Shaping a nanobody against CheD

A tryptophan sits on a loop of CheD, a probable chemoreceptor glutamine deamidase, and that loop and the neighbouring helices form the site studied here. All structures and binding effects below are computed predictions, with no laboratory measurement behind them.

The target sequence: MLPRKFIHVGEIFVGIKPTEIVTVLGSCVSVCLYDKAQMIGGMNHYLLPLWNGNGLESPKFGNVAIPKLIENMENIGCLRCNMEAKIFGGANIHRANSEGQMIGQKNILIAKEILRQWHIPIRAEDTGGNNGRRIMMISDANRIMLKYVQNEMMND

The starting nanobody: QVQLQESGGGLVQAGDSLRLSCTTSGSISSDNIMGWFRQAPGEEREFGASILRDLLTNYADSVKGRFTISRDNAKNTVYLQMNSLKAEDTAVYYCAASRTVGLYRPSGVDYWGQGTQVTVSS

The predicted pose of the binder on its target:
């Protein structure tokens, strides 16, 4: 039985040992990275697309969380050229006519842009739509289990 | 050769609005992040605002809610609408472009404009 790690907003986890990495996503996005040579995977969970350079450099921002996940994997011996990504989340769980309803779309966009700039191919995605997601990554197999969840169970 | 040219600066009163424009030439594409930095006398350039693709915007805390960045890719132009101007907004405003998403500090900028002076009197 693999150990299980639940990650929340702003957290990053790399399964140096095989781990079931779990999170729940509304408008937030997770990038799941896998080094196919080392058989090591990791996951983040970010809330907002862009840190503006002021205040805490927090992994709750996509432009912080995604580079930091890559760097964390590199620090344990993974190579960027062996990495591939899967992305999840970014639902539109707010029906209000405001900038808030586009947060999911913006979170998806920043993931795709950073991964493109760092030359990490996206192998799968399940993003957007109107429902939240629970995902579990089996970190040494690059396998993601996904279940949709009802909007009234989401905190945002 | 890539060139960024600002226009629209000038002298205004506190509380006024002003719109800056930045026109690009050369190999700047819609995939570049465009933005505005500003520099007050004796200070370092500081981030103001940025935009990717006409959708993904970012703002410094000091201007959020008062400034709006927008982009017209057909005209190769980026705009900064500055409302409710304060004396503290007095600075040279620089258009900036980057190929990376690090356009929130000067070290992330690949191309700079010449700058346009904005002066806000009390």
């Amino acid at each position: 039985m693999l150990p299980r790690k639940f990650i929340h907003v702003g957290e990053i986890f790399v399964g140096i040992k095989p781990t079931e990495i779990v999170t729940v996503l509304g408008s937030c996005v997770s990038v799941c990275l896998y080094d196919k040579a080392q058989m090591i995977g990791g996951m983040n969970h970010y809330l907002l697309p862009l840190w503006n350079g002021n205040g805490l450099e927090s992994p709750k921002f996509g432009n912080v969380a995604i580079p930091k996940l890559i760097e964390n994997m590199e620090n344990i011996g993974c190579l960027r050229c062996n990495m591939e990504a899967k992305i999840f989340g970014g639902a539109n769980i707010h029906r209000a006519n405001s900038e808030g309803q586009m947060i999911g779309q913006k979170n998806i966009l920043i993931a795709k842009e950073i991964l493109r700039q760092w030359h990490i191919p996206i192998r799968a995605e399940d993003t957007g739509g109107n429902n939240g997601r629970r995902i579990m990554m089996i970190s040494d197999a690059n396998r993601i289990m996904l279940k949709y969840v009802q909007n009234e169970m989401m905190n945002d | 050769q890539v060139q960024l040219q600002e226009s629209g600066g000038g002298l205004v009163q506190a509380g006024d609005s002003l719109r800056l424009s930045c026109t690009t030439s050369g190999s700047i594409s819609s995939d570049n992040i465009m933005g505005w930095f500003r520099q007050a006398p004796g200070e370092e350039r500081e981030f103001g605002a940025s935009i990717l693709r006409d959708l993904l915007t970012n703002y410094a805390d000091s201007v959020k809610g008062r400034f709006t960045i927008s982009r017209d890719n057909a005209k190769n132009t980026v705009y900064l609408q500055m409302n409710s101007l304060k004396a503290e907004d007095t600075a040279v405003y620089y258009c900036a472009a980057s190929r990376t998403v690090g356009l929130y500090r000067p070290s992330g900028v690949d191309y700079w404009g010449q700058g346009t002076q904005v002066t806000v009197s009390s």

Numbering runs sequentially along each chain, without an antibody scheme. Replacements are always in the binder, and each design is built from and compared with the best so far, called the reference.

Is the design with N58->I and R99->N better than the reference, worse, or the same?

Prediction: Far worse. In CDR2, N58 lies against target L50 and N52 and hydrogen-bonds to the backbone of target W51, a bond that isoleucine's side chain cannot make. In CDR3, R99 bonds to target Q117 through its backbone. The new design has no reliable pose, so its contacts are unknown.

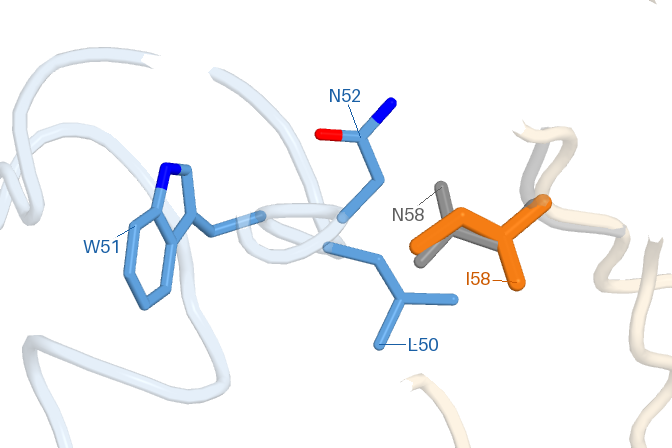
N58->I beside target L50, W51 and N52, with the old side chain gray, the new one orange and target residues blue. Throughout, dashed lines are the polar contacts of just the one model drawn; the text counts only contacts that most of the models share.

Would the nanobody bind better or worse after R99->Y and T100->M?

Prediction: Worse. M100 reaches target W118, but position 99 loses its backbone bond and only grazes target Q117, while binder L55 leaves target M102. The added hydrophobic contact apparently does not cover the losses.

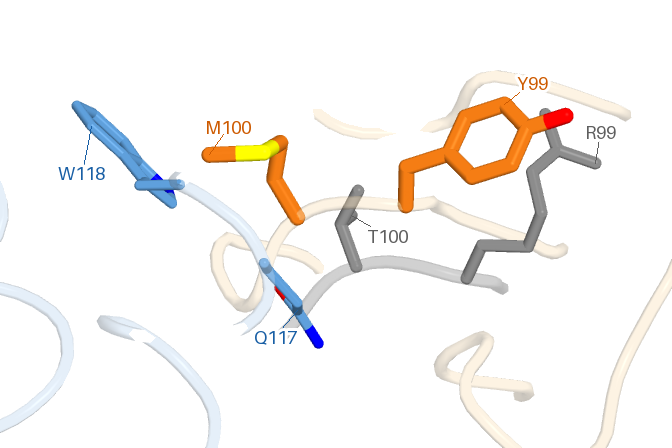
R99->Y and T100->M near target Q117 and W118.

Only improved binding is worth keeping. Do L52->V and N58->Q qualify?

Prediction: They don't; binding falls sharply, and no dependable pose emerges. Valine shortens a CDR2 side chain resting on target E113. Glutamine keeps the amide of N58 but extends it, perhaps too far for the bond to target W51.

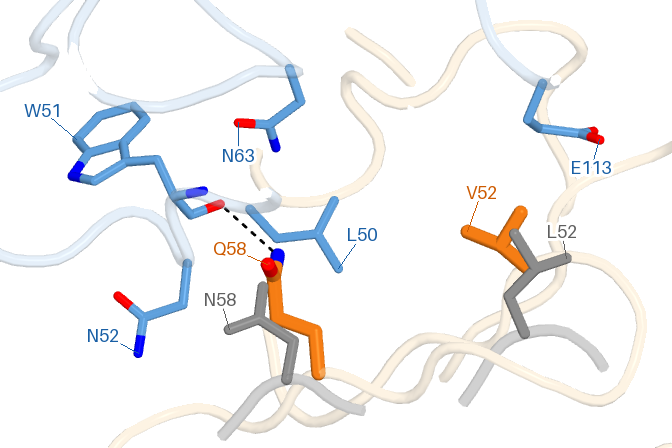
L52->V and N58->Q with target L50, W51, N52 and E113.

How does the design with L52->I and Y104->A compare with the reference?

Prediction: Better, and it becomes the reference. I52 still rests on target E113. In CDR3, A104 gives up target G53 but keeps W51 and N52, so touching this loop needs no ring. Binder V101 gains packing and a backbone bond with target N63, and binder R53 packs against target E113, while binder L55 and L56 shed some contacts. Removing bulk may let CDR3 settle, though either replacement could be responsible.

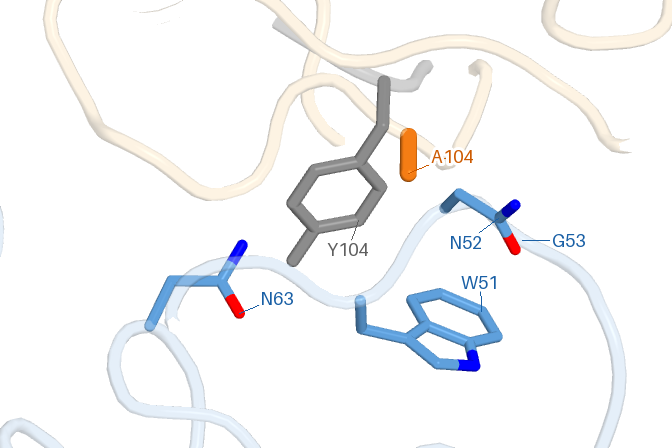
Y104->A beside target W51, N52, G53 and N63.

Does binding rise or fall after Y59->F and V101->M?

Prediction: Neither; it should be similar, and the reference stays. Position 59 bonds to target N52 through its backbone, which needs no hydroxyl. M101 keeps target I114 and trades N63 for E113 and Q117, seemingly an even exchange.

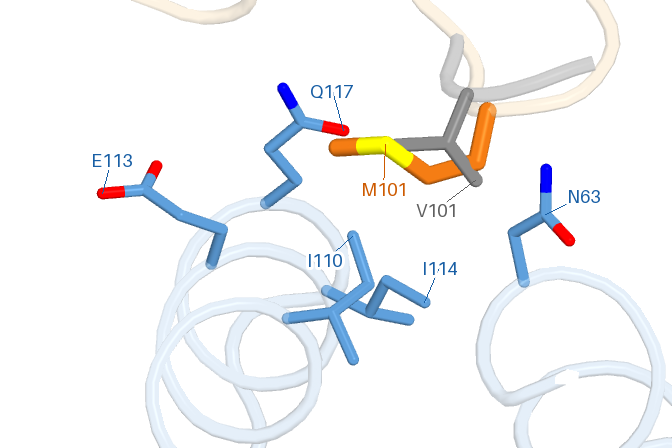
V101->M among target N63, E113, I114 and Q117.

If the budget covers only improvements, do L56->G, Y59->L, V101->Q and R105->F earn a place?

Prediction: They don't; binding drops steeply and the pose is uncertain. Glycine removes the CDR2 leucine covering target K106, L109 and I110. Phenylalanine cannot keep the salt bridge from CDR3's R105 to target E57, and glutamine puts a polar group near target I114. Any of the replacements could contribute.

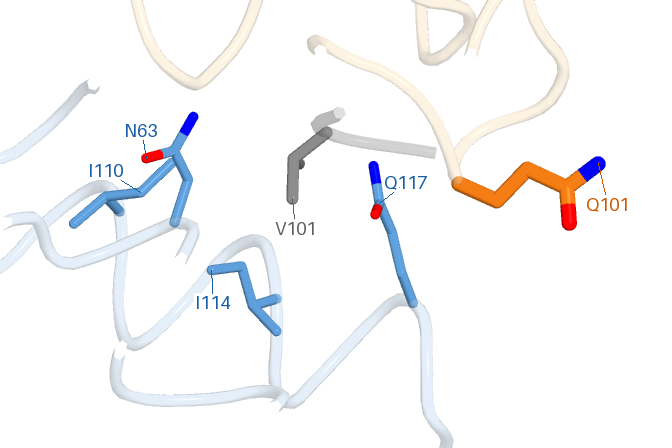
V101->Q, laid onto the reference pose, near target N63, I110 and I114.

Is the design with D31->E, I52->S, N58->T and Y59->P better, worse, or the same?

Prediction: Far worse, with no trustworthy pose. D31, in CDR1, only brushes target R116 and Q117, so CDR2 is the likelier cause. Serine offers target E113 less to pack against, threonine shortens position 58, and proline constrains the backbone that bonds to target N52.

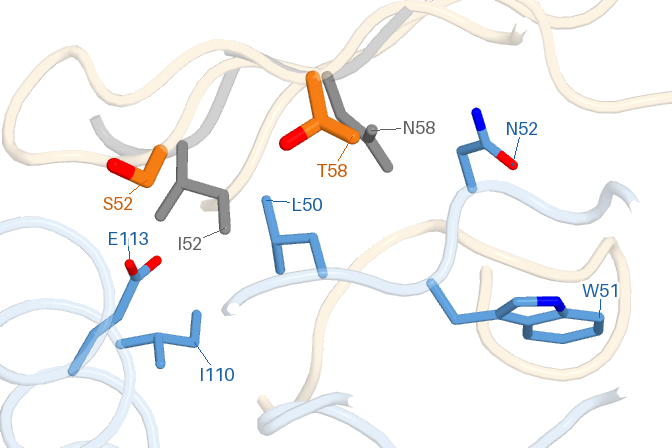
I52->S and N58->T with target L50, W51, N52 and E113.

Would binding be stronger or weaker after N32->Y, M34->L, T100->R and V101->A?

Prediction: Stronger, and all are carried into the new reference. CDR1 positions 32 and 34 make no lasting target contact before or after. R100 brushes target W118 as well as Q117, and A101 keeps target I114 while losing N63. The contacts do not explain the gain.

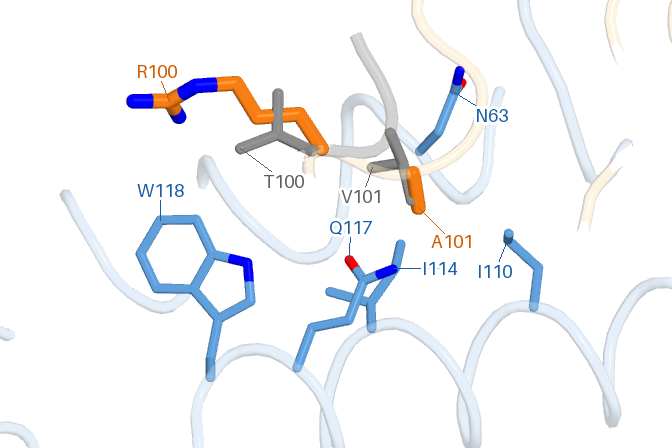
T100->R and V101->A near target N63, I114, Q117 and W118.

Do I52->V, R53->K, L56->Y and Y59->F qualify as an improvement?

Prediction: They don't; binding is far weaker, and the pose cannot be trusted. Lysine retains the charge with which R53 pairs with target E113, and F59 was tolerated earlier. Suspicion therefore leans toward the shorter V52, or a tyrosine too bulky for leucine's place on target K106, L109 and I110.

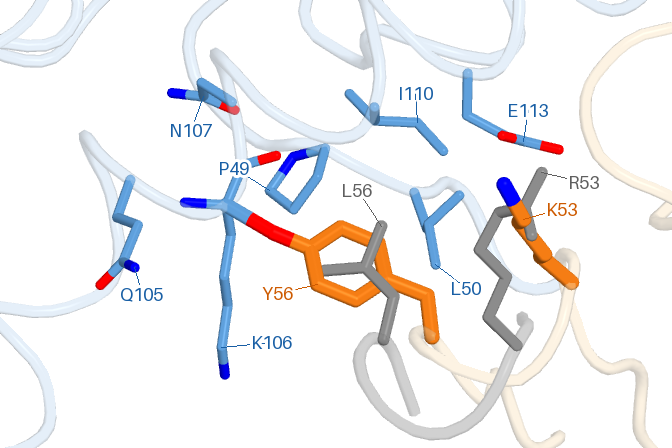
R53->K and L56->Y near target K106, I110 and E113.

Where does the design with T57->N and R105->T stand against the reference?

Prediction: Worse. Binder position 57 hardly touches the target either way. T105 still meets target W51 but, being short and neutral, loses the salt bridge to target E57, the likeliest cost.

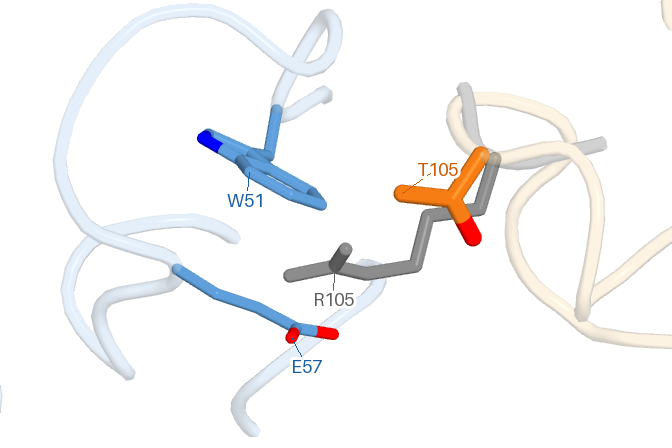
R105->T beside target W51 and E57.

Does the nanobody bind better or worse with R53->H and A101->S?

Prediction: Worse. Histidine, mostly uncharged, reduces the salt bridge with target E113 to a hydrogen bond, although it also ends arginine's close approach to the positive target R116. S101 stays on target I114, where a hydroxyl may suit less well. Binder D61 now bonds to target N54 through backbone.

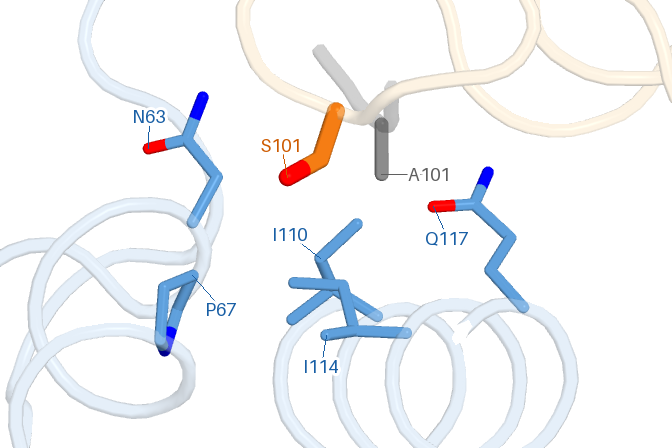
A101->S near target I110, I114 and Q117.

With room only for gains, are R53->K, A101->I, A104->Y and G108->P worth keeping?

Prediction: They aren't; binding goes down. K53 preserves the salt bridge to target E113, and position 108 remains without steady contact. I101 adds target I110 and Q117, and Y104 regains target G53. However, binder R105 loses both its packing on target W51 and its salt bridge to E57, which may outweigh those additions.

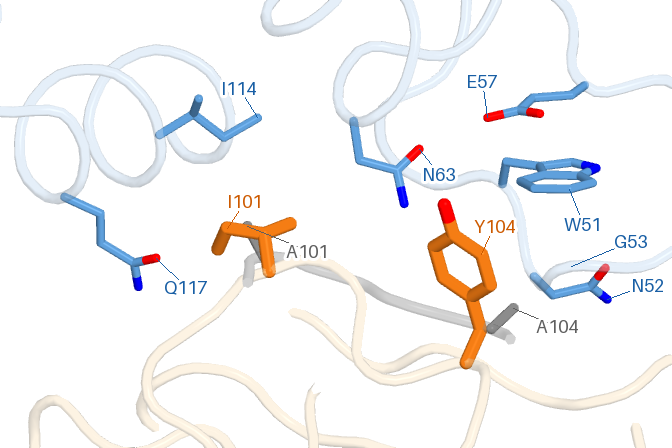
A101->I and A104->Y with target W51, G53, E57, I114 and Q117.

Is the design with A101->V and A104->Y better, worse, or the same?

Prediction: Worse. V101 adds target I110 and a backbone bond to Q117, and Y104 touches target G53, yet binder R105 again leaves target W51. That shared loss suggests the tyrosine crowds its neighbour, although position 101 grows in both designs too.

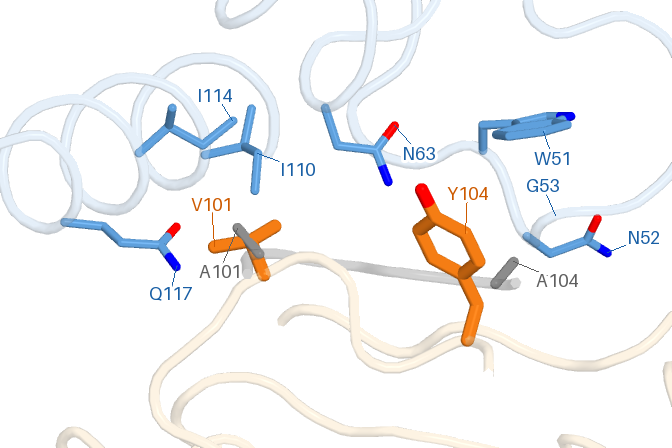
A101->V and A104->Y with target W51, G53, I110 and Q117.

Would binding improve or decline after I33->T and G102->Q?

Prediction: It improves, giving a new reference. Position 33, in CDR1, only skims target Q117 before and after. In CDR3, G102 merely brushes target N63, whereas glutamine's long, polar side chain hydrogen-bonds to target E57. That bond is a plausible source of the gain, though it is not tested alone.

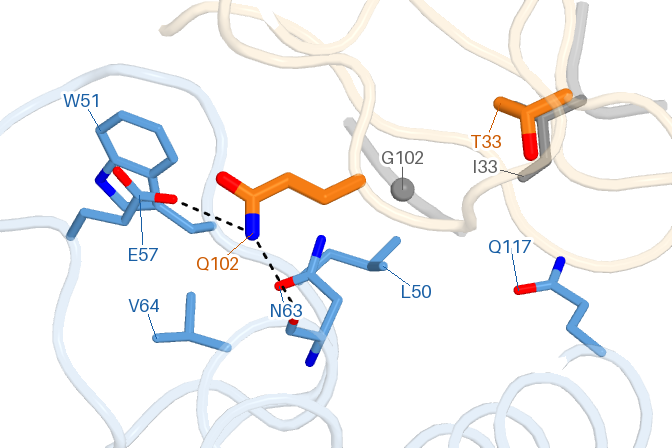
I33->T and G102->Q near target E57, N63 and Q117.

Do N58->A, R100->N, A101->S and R105->K clear the bar of better binding?

Prediction: They don't; binding falls a long way. A58 keeps target L50 but loses N52 and the bond to W51. K105 holds the salt bridge to target E57 but leaves W51, and binder Q102 loses its bond to E57. N100 stays peripheral. New bonds from binder S101 and R99 to target Q117 apparently cannot offset the looser grip on the loop.

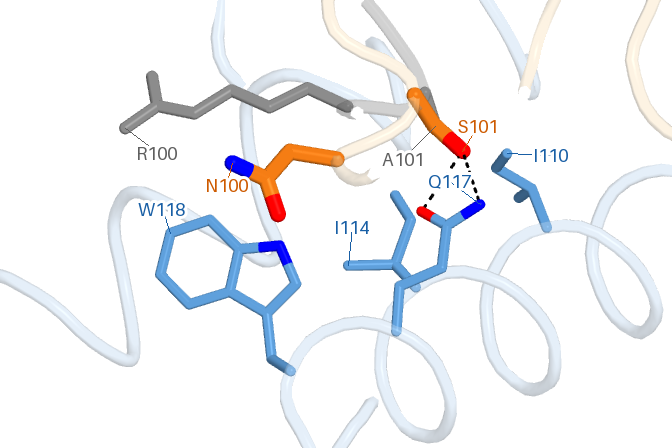
R100->N and A101->S near target I114, Q117 and W118.

The best design carries N32->Y, I33->T, M34->L, L52->I, T100->R, V101->A, G102->Q and Y104->A. It has a confidently modelled interface and is predicted to bind far better than the start.

Its sequence: QVQLQESGGGLVQAGDSLRLSCTTSGSISSDYTLGWFRQAPGEEREFGASIIRDLLTNYADSVKGRFTISRDNAKNTVYLQMNSLKAEDTAVYYCAASRRAQLARPSGVDYWGQGTQVTVSS

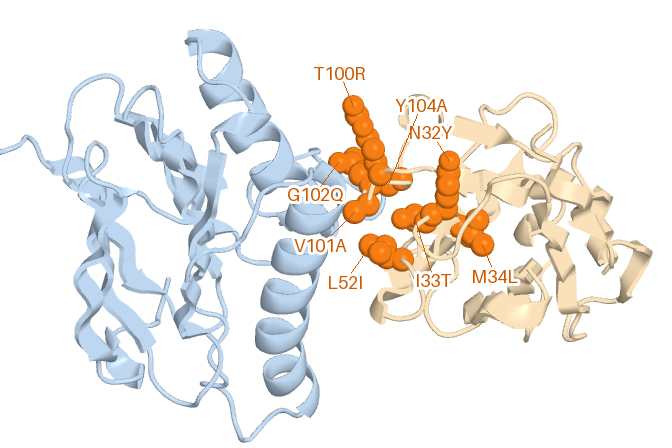
The final complex, with the target pale blue, the binder pale orange and side chains that differ from the start as orange spheres.

The predictions favor a binder that holds both the target's W51 loop and its helical face, although replacements always come in groups, so individual preferences are inferred. On the loop, they favor asparagine at binder 58 to bond to the backbone of target W51, a small residue at 104, glutamine at 102 for target E57, and arginine at 105 to span target W51 and E57. Binder F47, D61 and the backbone of 59 also hold target N52.

On the helical face, they favor leucine at binder 56 against target K106, L109 and I110, isoleucine at 52 and a positive charge at 53 for target E113, and alanine at 101 against target I114. Binder D31 adds a salt bridge to target R116. The predictions argue against replacing N58, shrinking 52, removing the charge at 53 or 105, putting tyrosine back at 104, and trading contacts with the loop for more along the helix.